A binder for this site must cope with a helical surface crowded with both kinds of charge. Acidic side chains and arginines lie close together around a tryptophan, so a charged group that suits one neighbour can repel the next. The target is a DUF4286 domain-containing protein from Planctomycetota, possibly a single domain of it, and the binder is an antibody Fv.

Target sequence: MGIDGLHLDPGDDRHRNTKCRIRRLMTYRYTVRAFFEHEGVADEWVRWLQEGHCREVLDGGARSAEILEIEDVENGFEVRYDFPDKAGFERYERTHAPSLREEGLARFPTERGITYERACGCVIHVEG

Starting Fv: VH: QVQLVESGGGVVQPGRSLRLSCAASGFTFSKYDMHWVRQTPDRGLEWVAIISVVRDRQFYADSVKGRFTISRDNYKNTLYLQMNSLRAEDTAVYFCAREKFDYGTPDYIDYWGQGTLVTVSS VL: DIQMTQSPSTLSASVGDRVTITCRASQSIGSFLAWYQQKPGKAPKLLIYKASTLQTGVPSRFSGSGSGTEFTLTISGLQPDDFVTYYCLQSFNYRTFGQGTKVEIK

The predicted pose of the binder on its target:
């Protein structure tokens, strides 16, 4: 299937091509921010992401994972996961996220002085 | 196979400085968080400091903050503790300890050195 | 800071006895607890990590249990070499040792 052929209907190509192009252009970004009272716990969390958890999310369908230290926020970190589209993120949420979330919260519960923020959305424009 | 050997202990006067070393062998030193832990007969084991492999961050017990510095040299496989402004209450056996990171389990100290005695006495 | 209260401070027992040592945390620490044995003049030795996992090479007469705030180390069938001191260590936030439990011959 060339440009957008995953869900083509032979009788209605114009509408399906438009939706397929829109879906293919709409990377879906899942972002987790974490803020730590204890620098040592923050380092453990970052190492845990580096040593396996980011790989688990990639195995769940993300195309990339990026970890950053948030400027001007003491012990603030963000991990960004880009999925091919929203459907890919929804599959991840059904098939991988429950066990990964349980595992992550068992090791890094909020009682360790951690505040989590989560966001997700479509990437609607890239300038380069 | 894992070996941790402390050195540099001795008798010093209050207010002086001392530097402890811990020679590591039998493992990839640069991949492990490392600790100093001290012990006295009346107070038991007391955690002193950790140096993390993530960005080489250092964390200290309140009792030594500002006076002690933990550091490491990954080329020499050696951990250090610089102890400044020593006090009588710093008298203890100082252990070097390795902490294992296991994905999926809490971190834990799995190996200890035999310790080196520091005596702070006038 | 998370405080660890270990009890009893001293325990008298005979060879062959079953003994239990307790650590209590000042807040929930999940399973972030390890147990150490220390013979006089020697370094501490890891017995149990993650509250209940036996370290390789440690005899099966040692066992650990608990989660949250209450933890126990059990020694079933004490041997002569077991009459030494035991410490718990929390790793939930930084590190805190219990004050130790000395097991003595009755």
């Amino acid at each position: 299937m060339g440009i957008d052929g995953l869900h083509l209907d032979p009788g209605d190509d114009r509408h399906r091509n438009t939706k397929c192009r829109i879906r293919r252009l709409m990377t879906y970004r899942y972002t987790v921010r974490a803020f730590f009272e204890h620098e040592g716990v923050a380092d453990e969390w970052v190492r845990w992401l580096q040593e396996g958890h980011c790989r688990e999310v990639l195995d769940g369908g993300a195309r990339s994972a990026e970890i950053l230290e948030i400027e001007d926020v003491e012990n603030g970190f963000e991990v960004r996961y880009d999925f091919p589209d929203k459907a890919g993120f929804e599959r991840y949420e059904r098939t991988h996220a429950p066990s990964l979330r349980e595992e992550g919260l068992a090791r890094f519960p909020t009682e360790r002085g951690i505040t989590y923020e989560r966001a997700c959305g479509c990437v609607i424009h890239v300038e380069g | 196979q894992v070996q941790l050997v402390e050195s540099g202990g001795g008798v010093v006067q209050p207010g002086r400085s001392l530097r402890l070393s811990c020679a590591a062998s039998g493992f990839t030193f640069s991949k492990y968080d490392m600790h100093w832990v001290r012990q006295t007969p009346d107070r038991g084991l007391e955690w002193v400091a950790i140096i993390s492999v993530v960005r080489d961050r250092q964390f200290y017990a309140d009792s030594v903050k500002g006076r002690f510095t933990i550091s490491r040299d990954n080329y020499k496989n050696t951990l250090y503790l610089q102890m400044n402004s020593l006090r009588a209450e710093d008298t203890a056996v100082y252990f070097c300890a390795r902490e294992k990171f296991d994905y999926g389990t809490p971190d834990y100290i799995d190996y200890w050195g035999q310790g080196t005695l520091v005596t702070v006495s006038s | 800071d998370i405080q660890m209260t270990q009890s009893p401070s001293t325990l008298s027992a005979s060879v062959g006895d079953r003994v239990t040592i307790t650590c209590r945390a000042s807040q929930s620490i999940g399973s972030f607890l390890a147990w150490y044995q220390q013979k006089p003049g020697k370094a501490p030795k890891l017995l149990i990590y993650k509250a209940s996992t036996l370290q390789t090479g440690v005899p099966s007469r040692f066992s650990g249990s608990g989660s949250g705030t209450e933890f126990t180390l059990t020694i079933s069938g004490l041997q002569p070499d077991d009459f030494v001191t035991y410490y718990c260590l929390q790793s939930f936030n930084y590190r805190t040792f219990g004050q130790g439990t000395k097991v003595e011959i009755k």

All structures and binding effects here come from computation rather than measurement. Numbering runs sequentially along each chain, not by an antibody scheme. Binder residues are marked heavy or light, and unmarked residues are the target's. Each step is compared with the parent sequence, the best design up to that point.

## Step 1: An aspartate and a ring

Heavy D107S with light F92I is predicted to bind more weakly. The serine trades a salt bridge to Arg107 for a hydrogen bond and removes a like charge beside Glu44. Light Phe92 lies against Pro109, Glu111 and Arg112, whereas isoleucine holds only Arg112, suggesting that a branched chain covers this loop poorly.

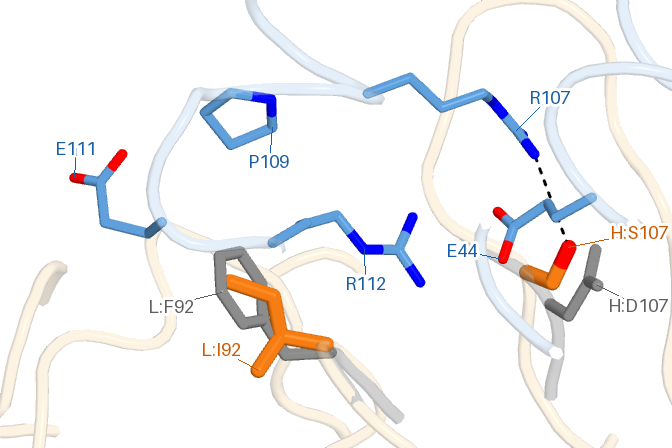
Light F92I and heavy D107S, with old side chains gray, new ones orange, and target Glu44, Arg107, Pro109, Glu111 and Arg112 blue. Dashes in these pictures mark polar contacts in a single prediction; a bond that most other predictions lack is treated as absent in the text.

## Step 2: Three heavy and light loops

Heavy D33G/V54I with light F92L is predicted to bind far more weakly. No reliable pose emerges, so the new contacts are unknown. The mutations remove heavy Asp33, which pairs with Arg47, alter the neighbouring heavy Val54 contact, and replace the light Phe92 ring.

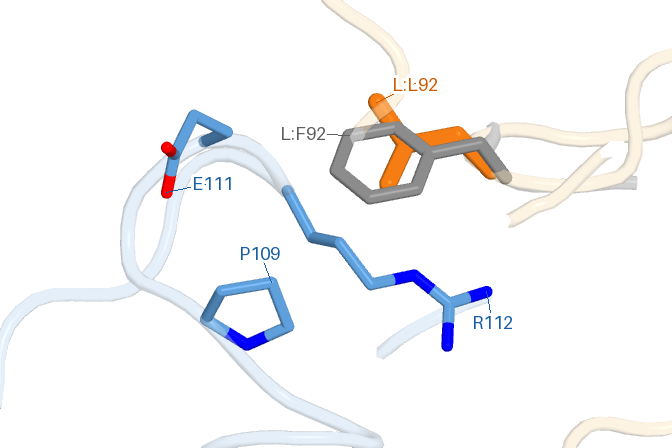
Light F92L beside target Pro109, Glu111 and Arg112.

## Step 3: The light-chain aromatics

Much weaker binding is predicted for light F32W/F92L/N93P, whose placement is too uncertain to interpret. In the parent sequence, light Phe32 and light Phe92 both rest on Arg112. Reshaping them while proline restricts the backbone may disturb that arrangement.

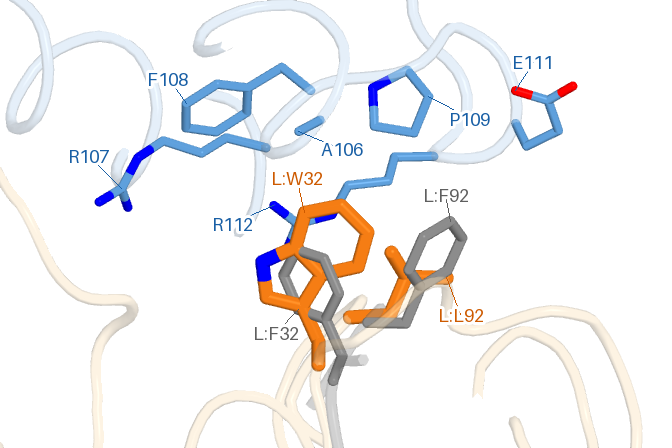
Light F92L/F32W near target Arg107, Pro109, Glu111 and Arg112.

## Step 4: Two neutral polar residues

Heavy D107S with light S91N is predicted to bind more tightly and becomes the parent sequence. The new residues only graze Arg107 and Arg112, respectively. Relieving repulsion from Glu44 may outweigh losing the Arg107 salt bridge, although neither mutation is tested alone. Heavy D107S also appears in step 1, which casts suspicion on light F92I there.

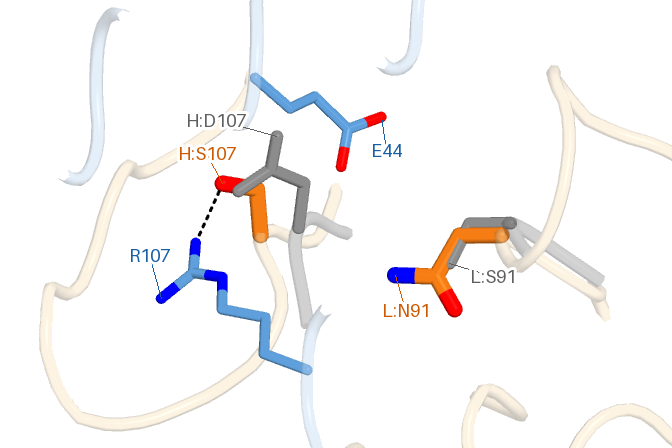
Heavy D107S and light S91N with target Glu44 and Arg107.

## Step 5: Tyrosine and leucine

With heavy F101Y and light F92L, the Fv is predicted to bind far more weakly. Heavy Phe101, in CDR-H3, sits against Arg47, Trp48 and Glu51; tyrosine gains Arg107 but leaves Trp48. Light Leu92 loses Pro109. Both changes give up contact between rings, a plausible cost.

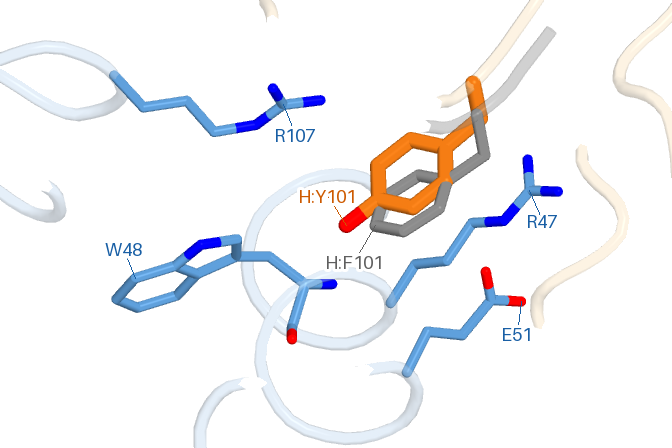
Heavy F101Y among target Arg47, Trp48, Glu51 and Arg107.

## Step 6: Three heavy-chain positions

Heavy S30D/S52T/G104R is predicted to bind more tightly, and all three mutations are kept. Where glycine offered no side chain, heavy Arg104 forms salt bridges with Glu56 and Glu103. Heavy Thr52 turns a marginal contact with Asp43 into a hydrogen bond, while heavy Asp30 has no lasting partner. The new polar pairings are the likeliest contributors.

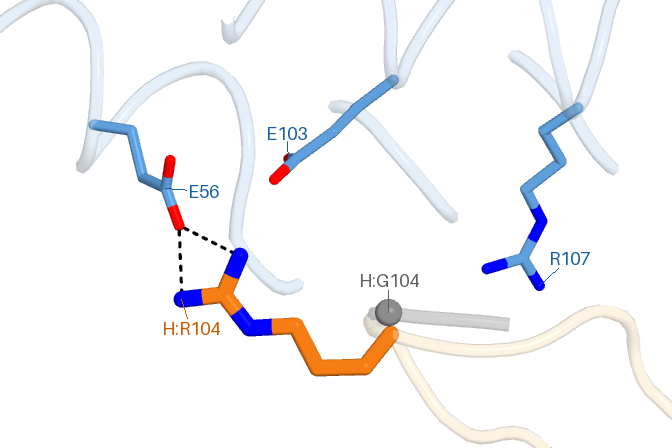
Heavy G104R with target Glu56, Glu103 and Arg107.

## Step 7: Moving aromatic bulk

The prediction for heavy F59I/T105W with light F92N is much weaker binding. Heavy Ile59 keeps Glu39 but loses Gly40 and Asp43, and heavy Trp105 merely preserves a backbone bond to Arg107. Light Asn92 bonds to the Glu111 backbone but loses Pro109. New hydrogen bonds apparently fail to repay the lost aromatic surface.

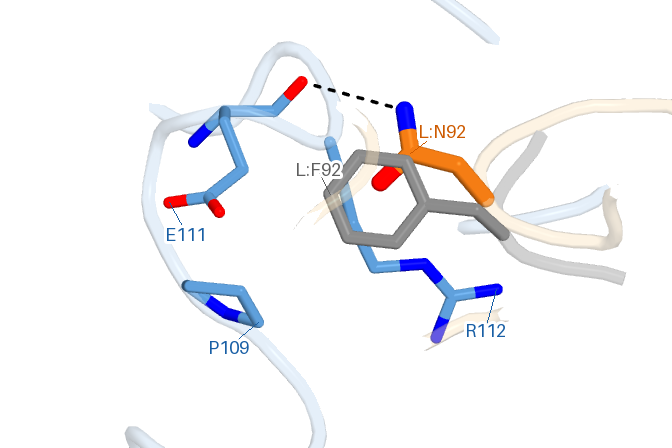
Light F92N against target Pro109, Glu111 and Arg112.

## Step 8: Along CDR-L3

Heavy T105S with light N91Y/Y94P is predicted to bind more weakly. Heavy Ser105 retains the backbone bond to Arg107. Light position 91 loses the backbone bond it has by now made to Arg112, and light positions 93 and 94 lose their packing or bonding with His38, so the light chain is the likelier source of the decline.

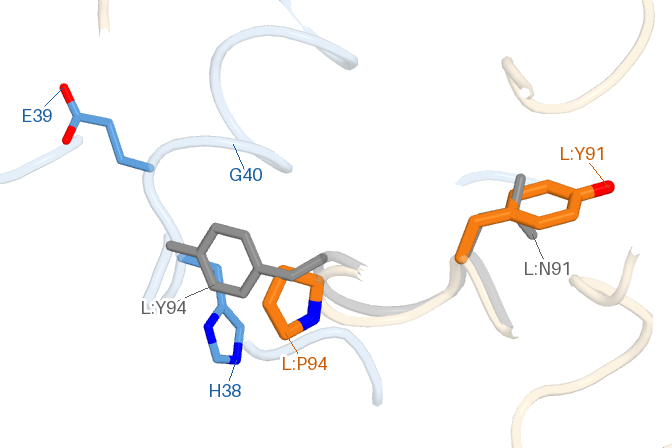
Light Y94P/N91Y near target His38, Glu39 and Gly40.

## Step 9: Larger CDR-H3 side chains

Weaker binding is predicted for heavy F101W/S107M. The tryptophan keeps Arg47, Trp48 and Glu51, and the methionine adds packing on Glu44, while heavy Arg57 stops packing on Glu39. These contacts do not clearly explain the result.

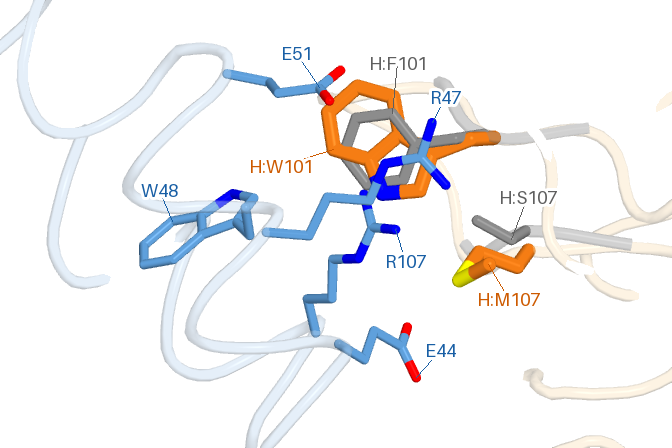
Heavy F101W/S107M with target Glu44, Arg47, Trp48, Glu51 and Arg107.

## Step 10: Relocating an acid

Heavy D102S/P106Y with light F92E is predicted to bind far more weakly, with no trustworthy pose. The heavy mutations alter the loop whose backbone holds Arg107, and the light one puts an acid where a ring met Glu111. Loop distortion and repulsion are both possible.

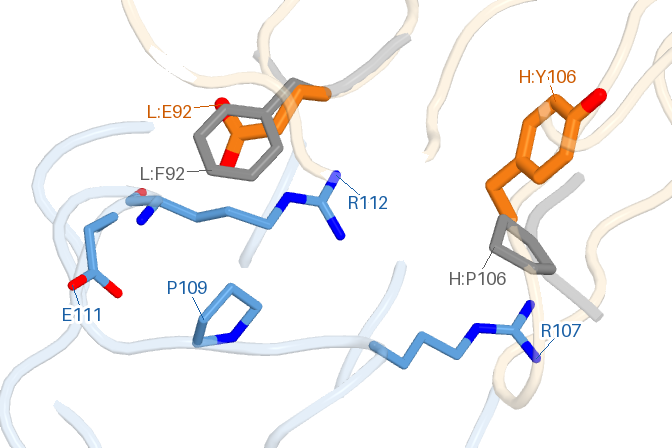
Light F92E and heavy P106Y, laid onto the parent's pose, near target Arg107, Pro109, Glu111 and Arg112.

## Step 11: Leucine in CDR-H2

Heavy R57L/F101Y is predicted to bind more weakly. Leucine still packs on Glu39 and Asp43 but cannot form the arginine's salt bridge to Glu39. Heavy Tyr101 again leaves Trp48, perhaps because accommodating its hydroxyl shifts the ring.

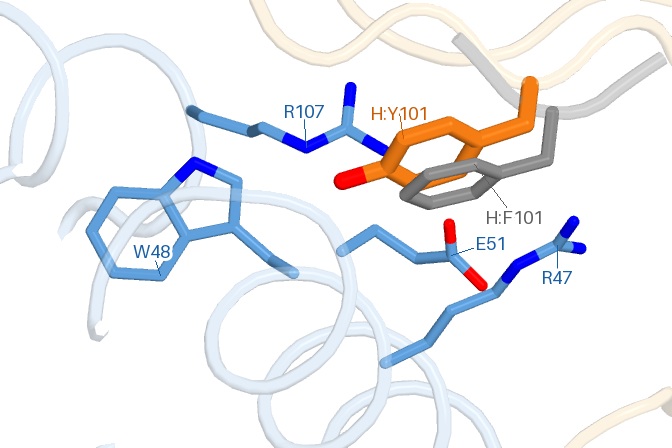
Heavy F101Y beside target Arg47, Trp48, Glu51 and Arg107.

## Step 12: Leucine and histidine

For heavy F101L with light N93H, predicted binding is far weaker. Leucine keeps Arg47 and Glu51 but lacks the flat face that met Trp48. Light His93 packs on His38 without the asparagine's hydrogen bond. Either loss could matter, and packing also recedes elsewhere.

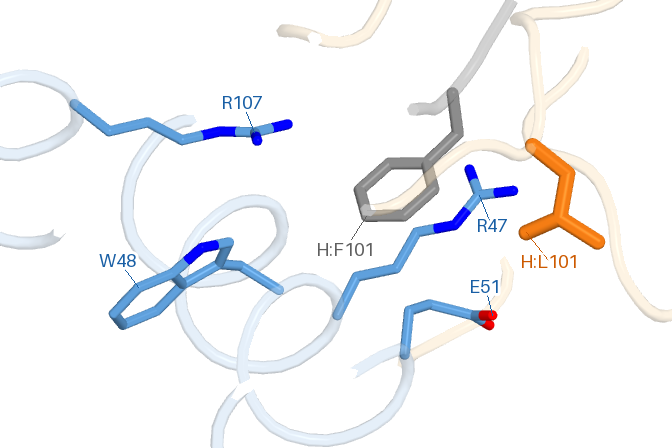
Heavy F101L with target Arg47, Trp48, Glu51 and Arg107.

## Step 13: Exchanging hydroxyls

Heavy Y103F with light F92Y is predicted to bind much more weakly. Heavy Phe103 still covers Trp48, Gly52, His53 and Glu56 but cannot hydrogen-bond to Glu56. Light Tyr92 gains bonds to the target backbone while losing packing on Pro109 and Glu111. A hydroxyl seems useful at the first position and unhelpful at the second, though the effects are not separated.

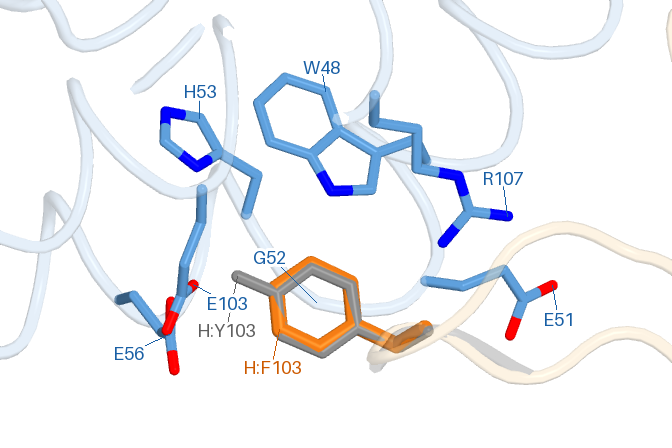
Heavy Y103F among target Trp48, Gly52, His53 and Glu56.

## Step 14: Around target Arg47

Heavy D33G/V54I is predicted to bind more weakly. Glycine gives up the Arg47 salt bridge, and isoleucine exchanges Asp43 and Val46 for Gln50 while keeping Arg47. The drop is milder than in step 2, hinting that light F92L added harm there, although the parents differ.

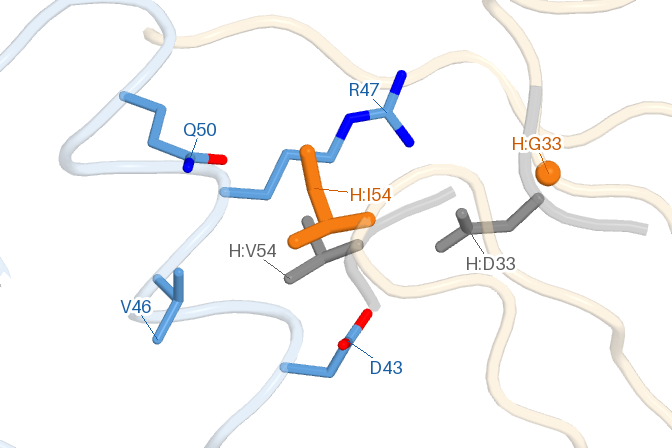
Heavy V54I/D33G with target Asp43, Val46, Arg47 and Gln50.

## Step 15: Proline in CDR-H2

Tighter binding is predicted for heavy V54P/T105S, which becomes the parent sequence. Proline abandons the valine's packing on Asp43, Val46 and Arg47, and serine keeps the backbone bond to Arg107. The backbone bond to Arg47 passes from heavy Lys31 to heavy Val53, while heavy Phe101 gains Glu44 and heavy Tyr103 gains Glu51. The benefit may therefore come indirectly, from reseated loops.

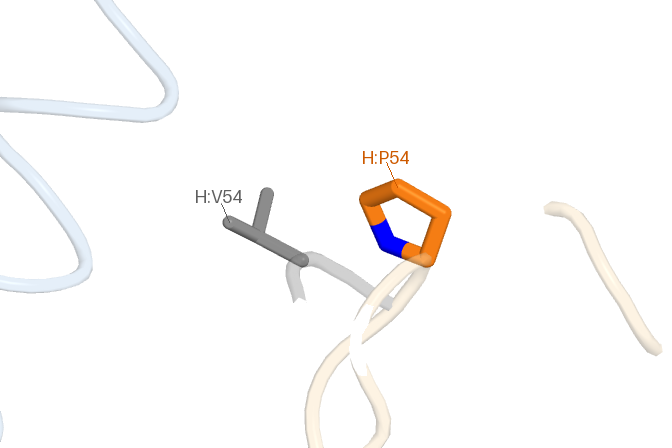
Heavy V54P, with the old binder laid onto the new pose and no target residue close enough to draw.

## Step 16: Histidine and aspartate

Heavy Y103H/S105D is predicted to bind more weakly. Histidine keeps the Glu56 hydrogen bond and adds a backbone bond to Trp48, but no longer packs on Glu51 or Glu56. The aspartate keeps its backbone bond to Arg107 without forming a salt bridge. The smaller ring or the extra charge may be responsible.

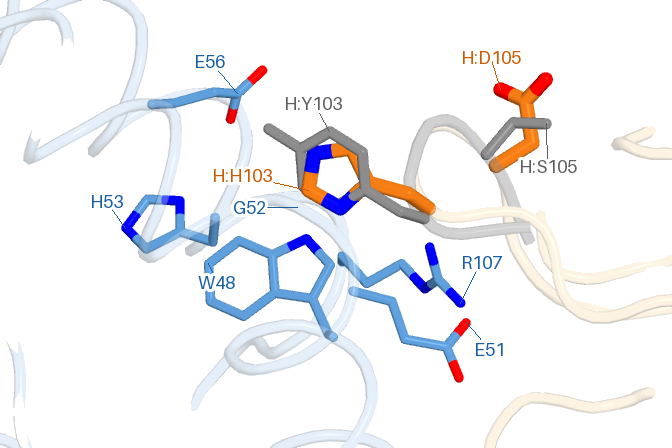
Heavy Y103H/S105D near target Trp48, Glu51, His53, Glu56 and Arg107.

## What the target asks of a binder

The best design is that of step 15, carrying heavy S30D/S52T/V54P/G104R/T105S/D107S and light S91N. It is predicted to bind far more tightly than the starting Fv, with a confidently modelled interface.

Final Fv: VH: QVQLVESGGGVVQPGRSLRLSCAASGFTFDKYDMHWVRQTPDRGLEWVAIITVPRDRQFYADSVKGRFTISRDNYKNTLYLQMNSLRAEDTAVYFCAREKFDYRSPSYIDYWGQGTLVTVSS VL: DIQMTQSPSTLSASVGDRVTITCRASQSIGSFLAWYQQKPGKAPKLLIYKASTLQTGVPSRFSGSGSGTEFTLTISGLQPDDFVTYYCLQNFNYRTFGQGTKVEIK

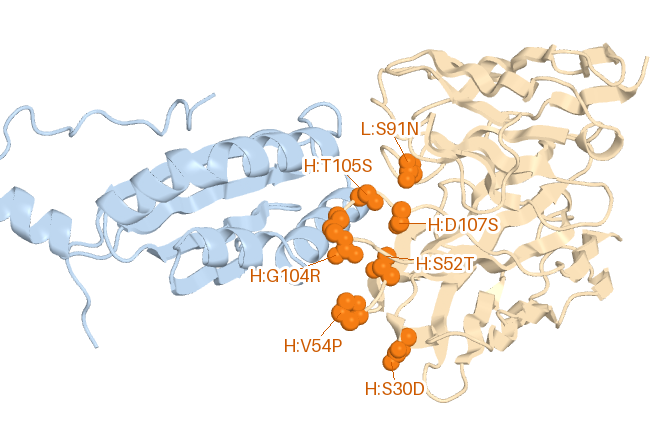
The final complex, with the target pale blue, the binder pale orange and side chains that differ from the start as orange spheres.

The predictions favor three aromatic anchors: heavy Phe101 against Arg47 and Trp48, heavy Tyr103 over Trp48 and His53 with a hydrogen bond to Glu56, and light Phe92 across Pro109, Glu111 and Arg112. Every variant replacing one of them fares worse in the models, though always alongside other mutations. Heavy Phe59 and light Phe32 and Tyr94 add further ring contacts.

Around these, the models favor matched polar groups: heavy Asp33 for Arg47, heavy Thr52 and Arg55 for Asp43, and light Asn93 for His38. Arg107 is held through backbone bonds from CDR-H3, with serine sufficient at heavy position 105. Heavy Arg104 and Pro54 each arrive with a predicted gain, but neither is a steady contact in the final model.

The predictions argue against an acid at heavy position 107 beside Glu44, against added bulk at heavy positions 101 and 107 together, and against trading aromatic packing for extra hydrogen bonds.